A tyrosine in a loop is the landmark of this site on PerR, a bacterial peroxide-responsive repressor. Beside it, helices present a leucine and an isoleucine among charged and polar residues. The structures and binding effects described here are plausible, but they are predictions, not measurements.

Target: MTSRRNTIQKDLVRNTVYEMRRHVTANEVYEFIKEAYPRIGKGTVYRNLDILVEEGALKKVEVPDGPNRFDFTLKNHYHVRCIKCGEVFDVDMDQIPDLLERIHNTHGIEFVDYDISFKGICPKCREKVKEEQHG

Starting 87-residue minibinder: GELSEEEADDMMILVIIYGQLMRRGNKEEGLRIVFRSYPPEVAKSAVKALLAKAKSRKLFKSERHQERMIEYAEALLKMIEEYIREQ

Predicted complex (target, then binder):
Amino acid sequence: MTSRRNTIQKDLVRNTVYEMRRHVTANEVYEFIKEAYPRIGKGTVYRNLDILVEEGALKKVEVPDGPNRFDFTLKNHYHVRCIKCGEVFDVDMDQIPDLLERIHNTHGIEFVDYDISFKGICPKCREKVKEEQHG
Amino acid sequence: GELSEEEADDMMILVIIYGQLMRRGNKEEGLRIVFRSYPPEVAKSAVKALLAKAKSRKLFKSERHQERMIEYAEALLKMIEEYIREQ
Repeated sequence: MTSRRNTIQKDLVRNTVYEMRRHVTANEVYEFIKEAYPRIGKGTVYRNLDILVEEGALKKVEVPDGPNRFDFTLKNHYHVRCIKCGEVFDVDMDQIPDLLERIHNTHGIEFVDYDISFKGICPKCREKVKEEQHG
Repeated sequence: GELSEEEADDMMILVIIYGQLMRRGNKEEGLRIVFRSYPPEVAKSAVKALLAKAKSRKLFKSERHQERMIEYAEALLKMIEEYIREQ
């Protein structure tokens, strides 16, 4: 099985969990994919869910007295601060799974997590800049 | 050219991903996923080969699944051709 084929199968499973938008069981994911692509094997779906959890793209939610569920790990919310007025807004974005691996000068530190703080200009402040330019 | 059975299955999966994203208004992401697996000219040839196969013989027992595959593949091909033209 080629690396490309593995990636394509993984993308199908990942996109399906995204489409379903909620905590889903492995069997629910399988049945959803099967409706769109009847040739899909159950083993392929289950294996790729485990891979996506191992990679951090999904989280597995253990439920007492029921099957495990899967959800996107990407419910991290970050913040953007307006550089003109200081107002802070929520930013909902996908996690960047290999970000920590891009650090060149680690100083021997084991990096375990990160946060992202954006800077921008909010719509109200953009409107004030336009008004000042007419004055 | 001709797709092996494995190559045809892989392309059918990518066509399904594209179609699902397209219907939710996210065809740019769908195209990006396809191009992650195939360069644009290779993707164009592969989708054309899949379409030729789907129009000449039955790939699924259900006519609904067959028609949907053709619809999504035709939409994907159009998007690939537009992308190539704009390069």

Each trial makes substitutions in the binder and is compared with the reference, the best design so far.

## Trial 1

Binder L21 rests on target N15, and binder R68 hydrogen-bonds to the backbone of target E35. What does L21M/R68I do?

The modelled interaction gets weaker. M21 only grazes N15, and isoleucine cannot supply arginine's hydrogen bond. Either loss could be responsible.

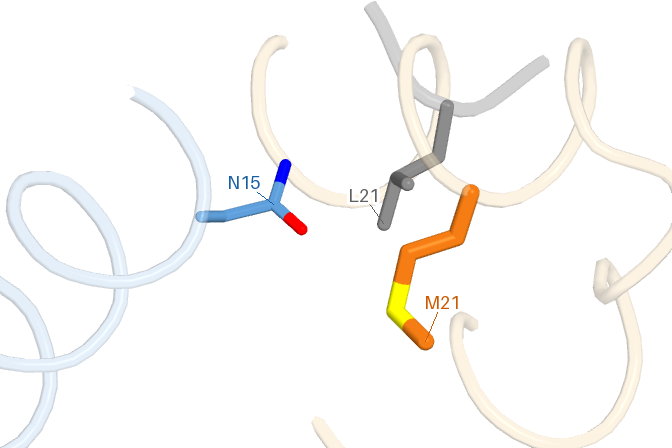
L21M beside target N15, with the old side chain gray, the new one orange and target residues blue. These views use one predicted model apiece and draw its polar contacts as dashes; a bond that most other predictions lack is treated as absent in the text.

## Trial 2

Binder I17, in helix 1, packs against target D11 and L12, while the backbone of binder L59 hydrogen-bonds to target R39. How does I17A/L59Q fare?

The modelled interaction becomes much weaker, and the binder cannot be placed reliably. Alanine may leave a hollow against L12, though L59Q could also contribute.

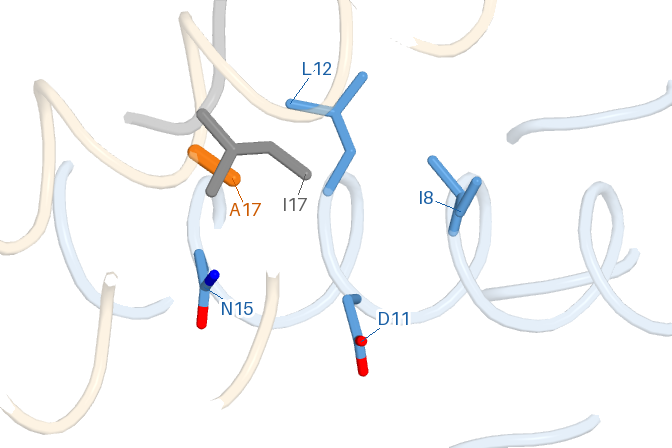
I17A with target I8, D11, L12 and N15.

## Trial 3

Binder I13 touches target I8, L12 and Y37, and binder S37, in helix 2, touches target R4 and I8. What follows from I13M/S37A?

The modelled interaction gets stronger, making this the reference. M13 keeps isoleucine's partners and adds target Q9, while binder A37 gains a backbone hydrogen bond with R4. Binder I16 also reaches L12. Flexible methionine may fill this largely nonpolar patch better, but the two substitutions are not separated here.

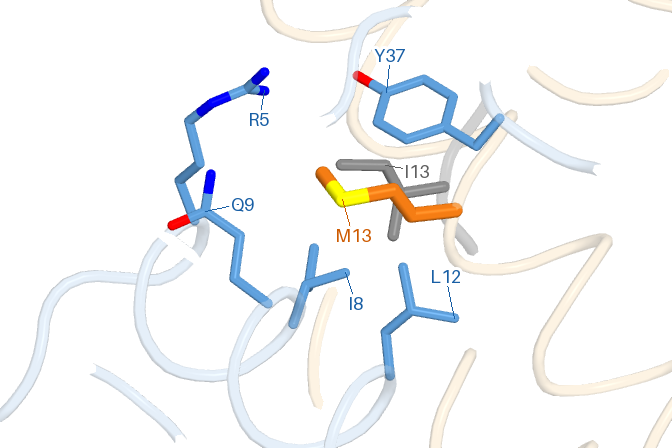
I13M among target I8, Q9, L12 and Y37.

## Trial 4

Binder M13 spans target I8, Q9, L12 and Y37. What happens with M13L?

The modelled interaction weakens. Leucine misses Q9 and L12, and binder I16 loses L12 too. A shorter, branched side chain apparently cannot cover the patch.

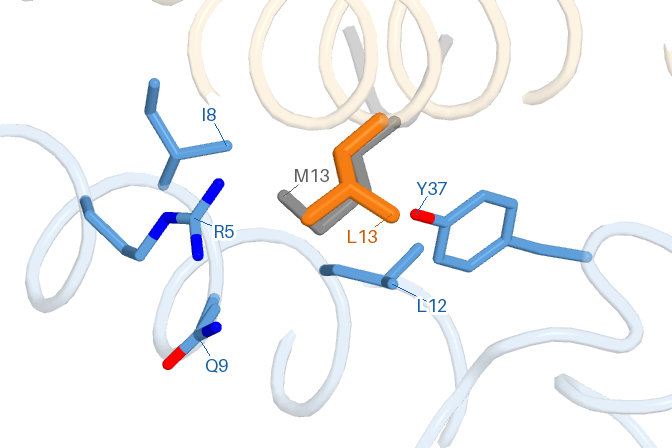
M13L among target I8, Q9, L12 and Y37.

## Trial 5

Binder H65, in helix 4, lies against target E35 and hydrogen-bonds to its backbone. What is the effect of H65A?

The modelled interaction is essentially unchanged, and the reference stays. Alanine scarcely reaches E35, suggesting that histidine's contacts add little.

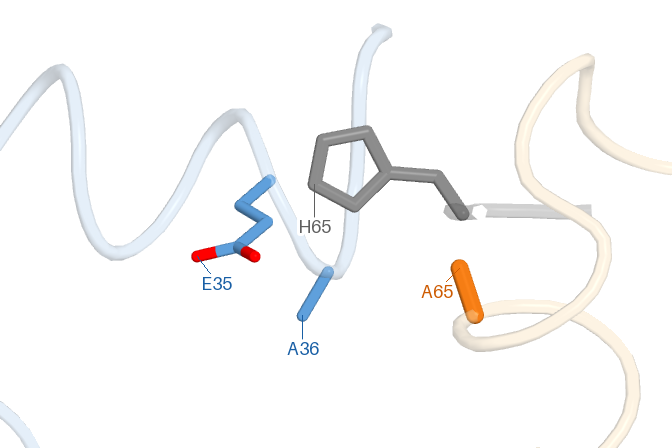
H65A near target E35 and A36.

## Trial 6

How does M13Y alter the binder's fit against target I8, Q9, L12 and Y37?

A much weaker modelled interaction results. Tyrosine touches all four and adds target I40, but binder I16 loses L12 and binder Q20 loses its hydrogen bond to target T16. The rigid ring probably crowds the patch and displaces helix 1.

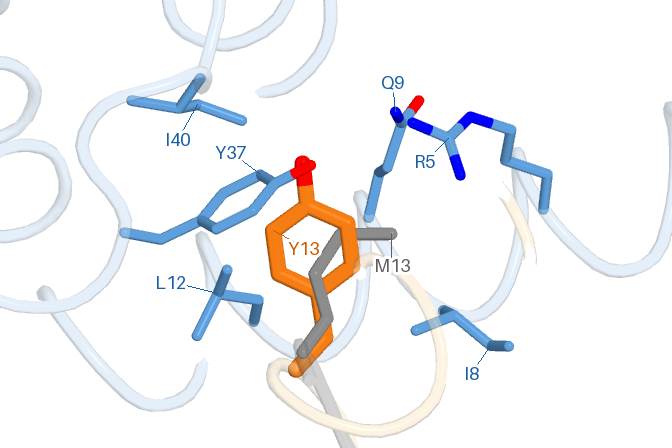
M13Y with target I8, L12, Y37 and I40.

## Trial 7

Binder M13 covers the patch around target L12, while binder L21 now only brushes target N15. What comes of M13K/L21Q?

The modelled interaction gets weaker. Q21 hydrogen-bonds to N15, and K13 keeps methionine's partners but brings positive charge near target R5. Repulsion and the cost of burying a charge are likely causes, although L21Q is not tested alone.

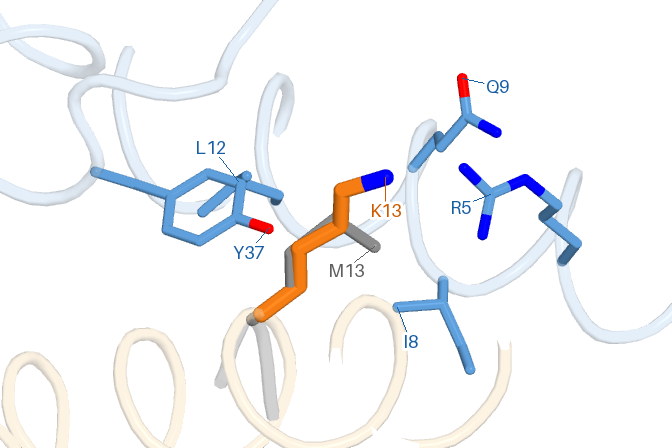
M13K with target R5, I8, L12 and Y37.

## Trial 8

Binder I17 contacts target D11 and L12, and binder R24 lies on target Y18, near the positive target R21. How does I17L/R24Y compare?

Here the modelled interaction weakens. L17 adds target N15 and Y24 meets target E19, but the binder's I16 and Q20 lose target L12 and T16, respectively. Either new shape may unsettle helix 1.

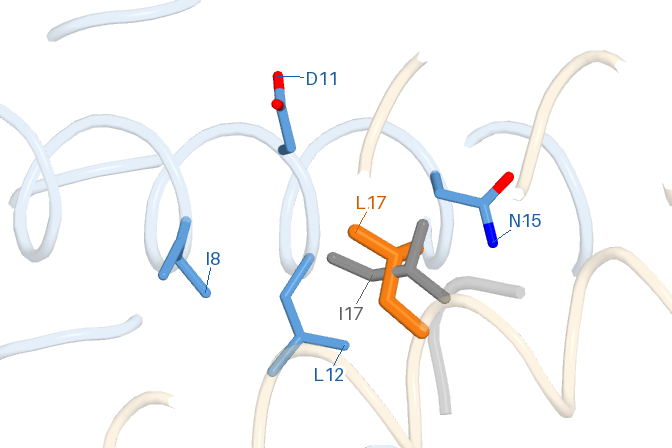
I17L with target D11, L12 and N15.

## Trial 9

Binder Y38, in a loop, packs against target R4. What does Y38W do?

Little changes in the modelled interaction, so the reference stands. Tryptophan also lies against R4, and either aromatic ring seems to suit the arginine.

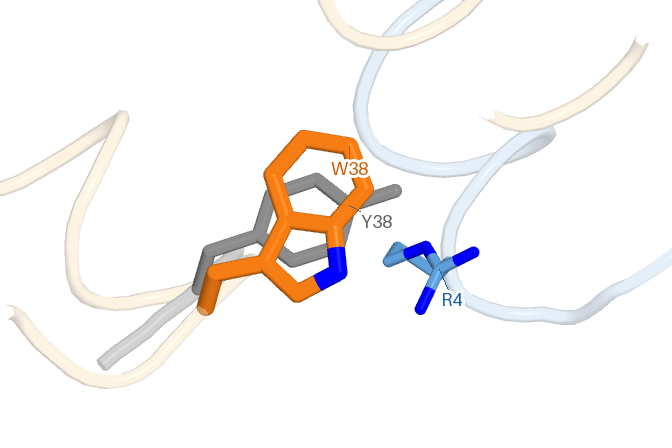
Y38W beside target R4.

## Trial 10

Binder M13 touches target I8, Q9, L12 and Y37, whereas binder M69 has no lasting target contact. What follows from M13I/M69L?

The modelled interaction is weaker. I13 misses Q9, binder I16 again loses L12, and L69 stays clear of the target. Together with M13L, this points to methionine's reach, though an indirect effect of M69L remains possible.

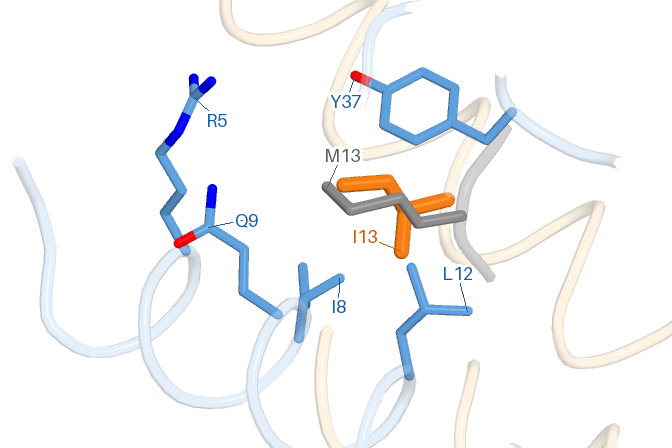
M13I among target I8, Q9, L12 and Y37.

## Trial 11

Binder M12 rests on target Y37, and binder R23 forms a salt bridge with target E19. How does M12T/R23N fare?

The modelled interaction holds about level, leaving the reference in place. Threonine still touches Y37, N23 loses the bridge, and binder R24 hydrogen-bonds to the backbone of target N15. The bridge may be dispensable, or its loss offset.

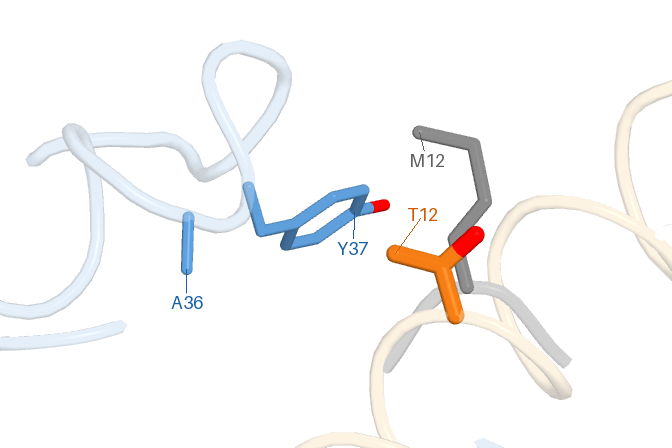
M12T near target A36 and Y37.

## Trial 12

Binder E6 has a backbone hydrogen bond with target R5, while binder D10 forms a salt bridge with R5 and touches target I8. What happens with E6K/D10H?

The modelled interaction gets much weaker. K6 loses contact, and H10 touches R5 and I8 without a salt bridge. Removing two acids and adding a lysine probably suits this arginine-rich end poorly.

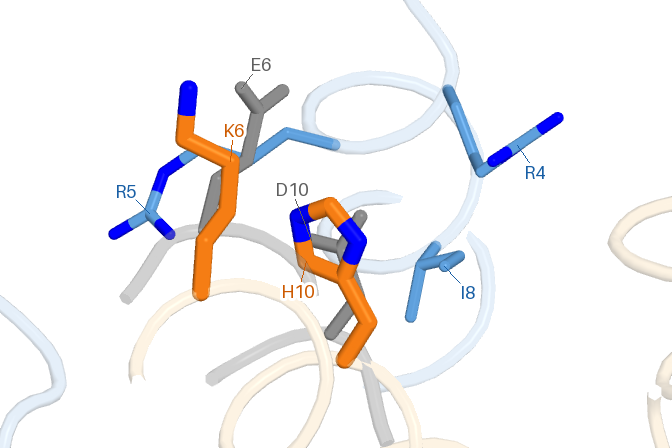
E6K/D10H with target R4, R5 and I8.

## Trial 13

Binder Q20 hydrogen-bonds to target T16. What is the effect of Q20L?

The modelled interaction strengthens, and this becomes the reference. Leucine gives up the bond and packs against target N15 and E19. Covering their carbon atoms plausibly pays more than a hydrogen bond for which water competes.

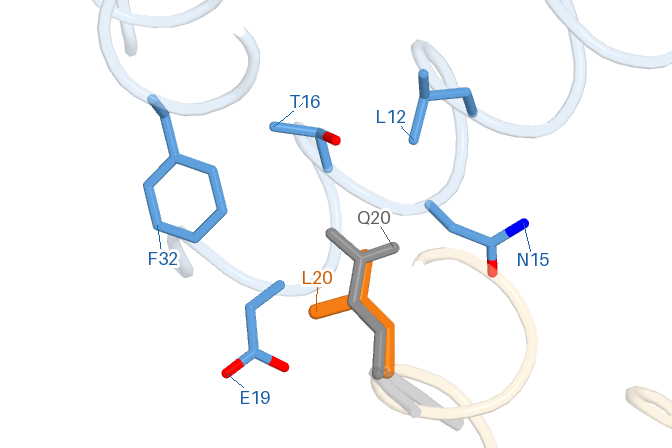
Q20L with target N15, T16 and E19.

## Trial 14

Binder A8 makes no lasting target contact, and binder F60, in a loop, lies on target A36 and P38. What comes of A8F/F60A?

A stronger modelled interaction makes this the reference. F8 stays off the target and A60 keeps only A36, but binder K61 gains a backbone-to-backbone hydrogen bond with target E35, and binder D9 hydrogen-bonds to target Y37. Losing the ring may let the loop settle closer, though F8 could help indirectly.

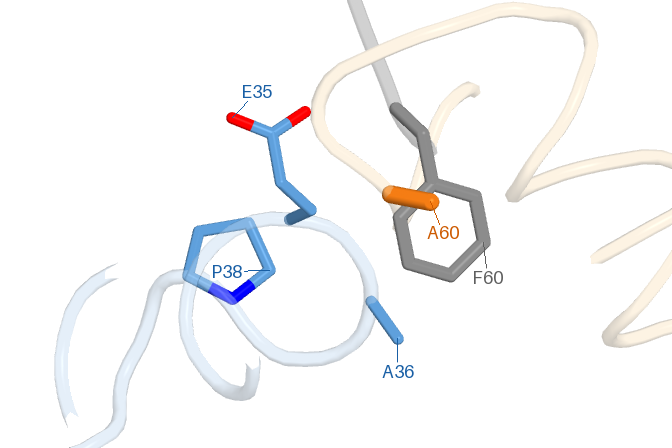
F60A with target E35, A36 and P38.

## Trial 15

Binder L20 covers target N15 and E19, and binder A60 touches target A36. How does L20I/A60R compare?

The modelled interaction gets weaker. I20 keeps leucine's partners, but R60 makes no lasting contact, and the hydrogen bonds to target R4, E35 and Y37 from binder Y38, K61 and D9 vanish. Arginine may disturb the loop, although L20I could share the blame.

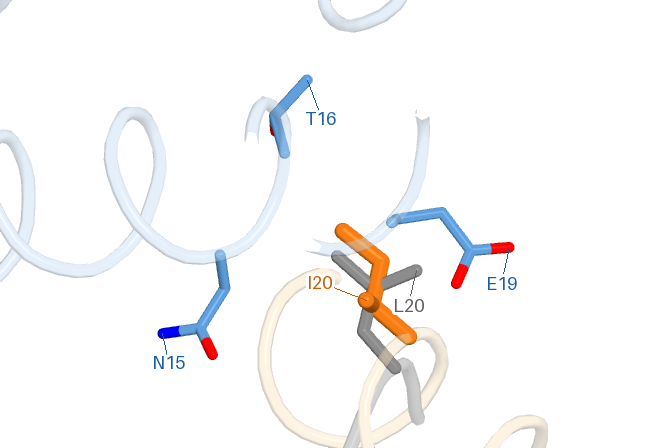
L20I with target N15, T16 and E19.

## Trial 16

Binder E29, in helix 2, grazes target R14, and binder L59 grazes target A36 and P38. What does E29Y/L59M do?

This weakens the modelled interaction. M59 remains marginal, while Y29 reaches target P97 and D98, hydrogen-bonding to the latter. Binder D9 and Y38 lose their hydrogen bonds to target Y37 and R4, so the new contact may come with a less favorable pose.

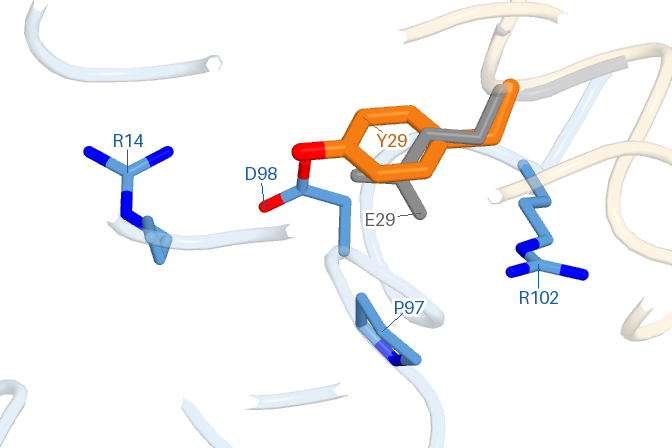
E29Y with target R14, P97 and D98, the old binder laid onto the new pose.

## Trial 17

Binder K58 has no lasting target contact, while binder K61 meets target E35 through both backbone and salt bridge. What follows from K58R/K61R?

The modelled interaction stays much the same, as does the reference. R58 makes no contact, and R61 keeps E35 while adding target P38 and a salt bridge to target E31. Nearby target K34 may offset the attraction.

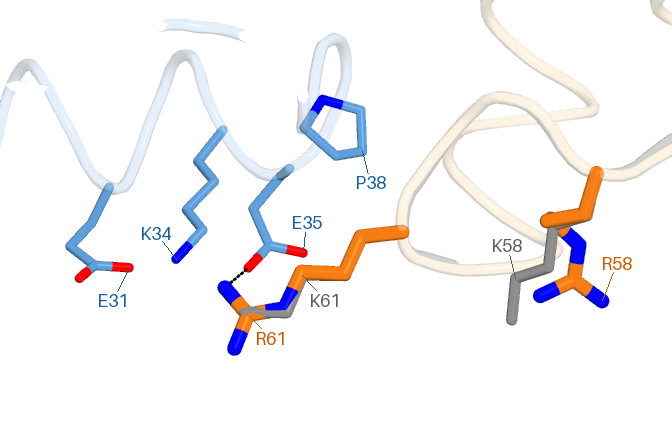
K58R/K61R with target E31, K34, E35 and P38.

## Trial 18

Binder I33, in helix 2, packs against target D11. What happens with I33Y?

There is no clear change in the modelled interaction, and the reference is kept. Tyrosine retains D11 and hydrogen-bonds to target R14, but binder L21 loses target N15. Gain and loss may cancel.

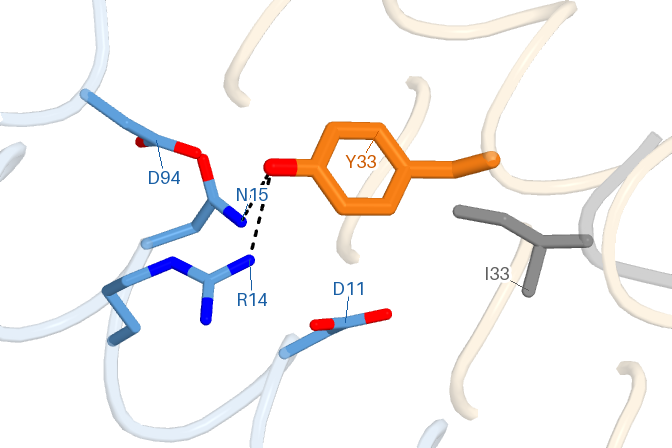
I33Y with target D11, R14 and N15.

## Trial 19

Binder R24 lies on target Y18, and binder L59 skims target A36 and P38. How does R24F/L59F fare?

The modelled interaction gets weaker. F24 touches target Y18, E19 and R21, while F59 remains marginal. Binder D10 and Y38 lose their polar links to target R4, and binder A60 leaves A36. These losses may outweigh the added packing.

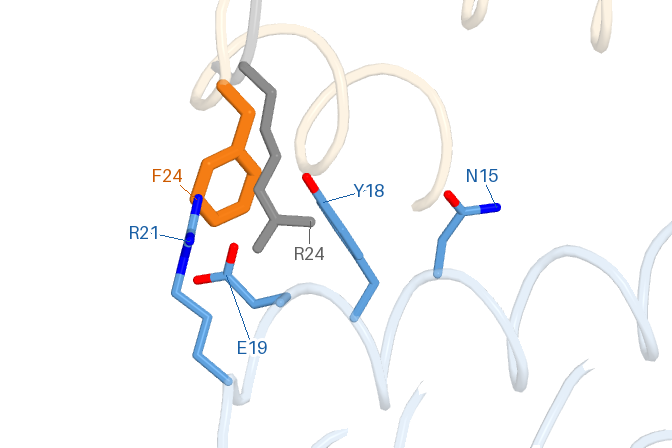
R24F with target Y18, E19 and R21.

## What the target wants

The best design carries A8F/I13M/Q20L/S37A/F60A, and its modelled interaction is much stronger than that of the starting binder.

Final sequence: GELSEEEFDDMMMLVIIYGLLMRRGNKEEGLRIVFRAYPPEVAKSAVKALLAKAKSRKLAKSERHQERMIEYAEALLKMIEEYIREQ

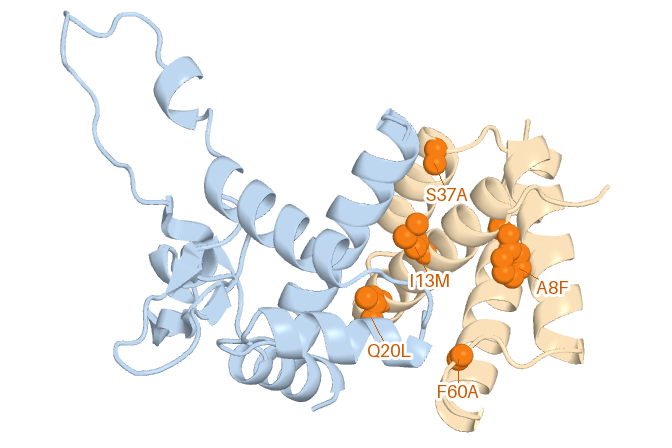
The final complex, with the target pale blue, the binder pale orange and side chains that differ from the start as orange spheres.

The predictions favor a nonpolar face on binder helix 1 against target I8, L12 and Y37. Methionine suits binder position 13 best among those tried, supported by I16 and I17, and leucine at 20 suits target N15 and E19.

Around that core, they favor acids at binder positions 6, 9 and 10, near target R4, R5 and R39. The preferred designs also have alanine at 37 and 60, each introduced with another substitution, and an aromatic ring at 38. Binder positions 12, 23, 33, 58, 61 and 65 tolerate the changes tried.

The predictions argue against branched, bulky or positive residues at binder position 13 and against removing the acids near target R5. Designs that replace binder I17 or put a ring at 24 also lose ground, though always with a second substitution. Extra contacts at the rim are not favored when they cost established ones.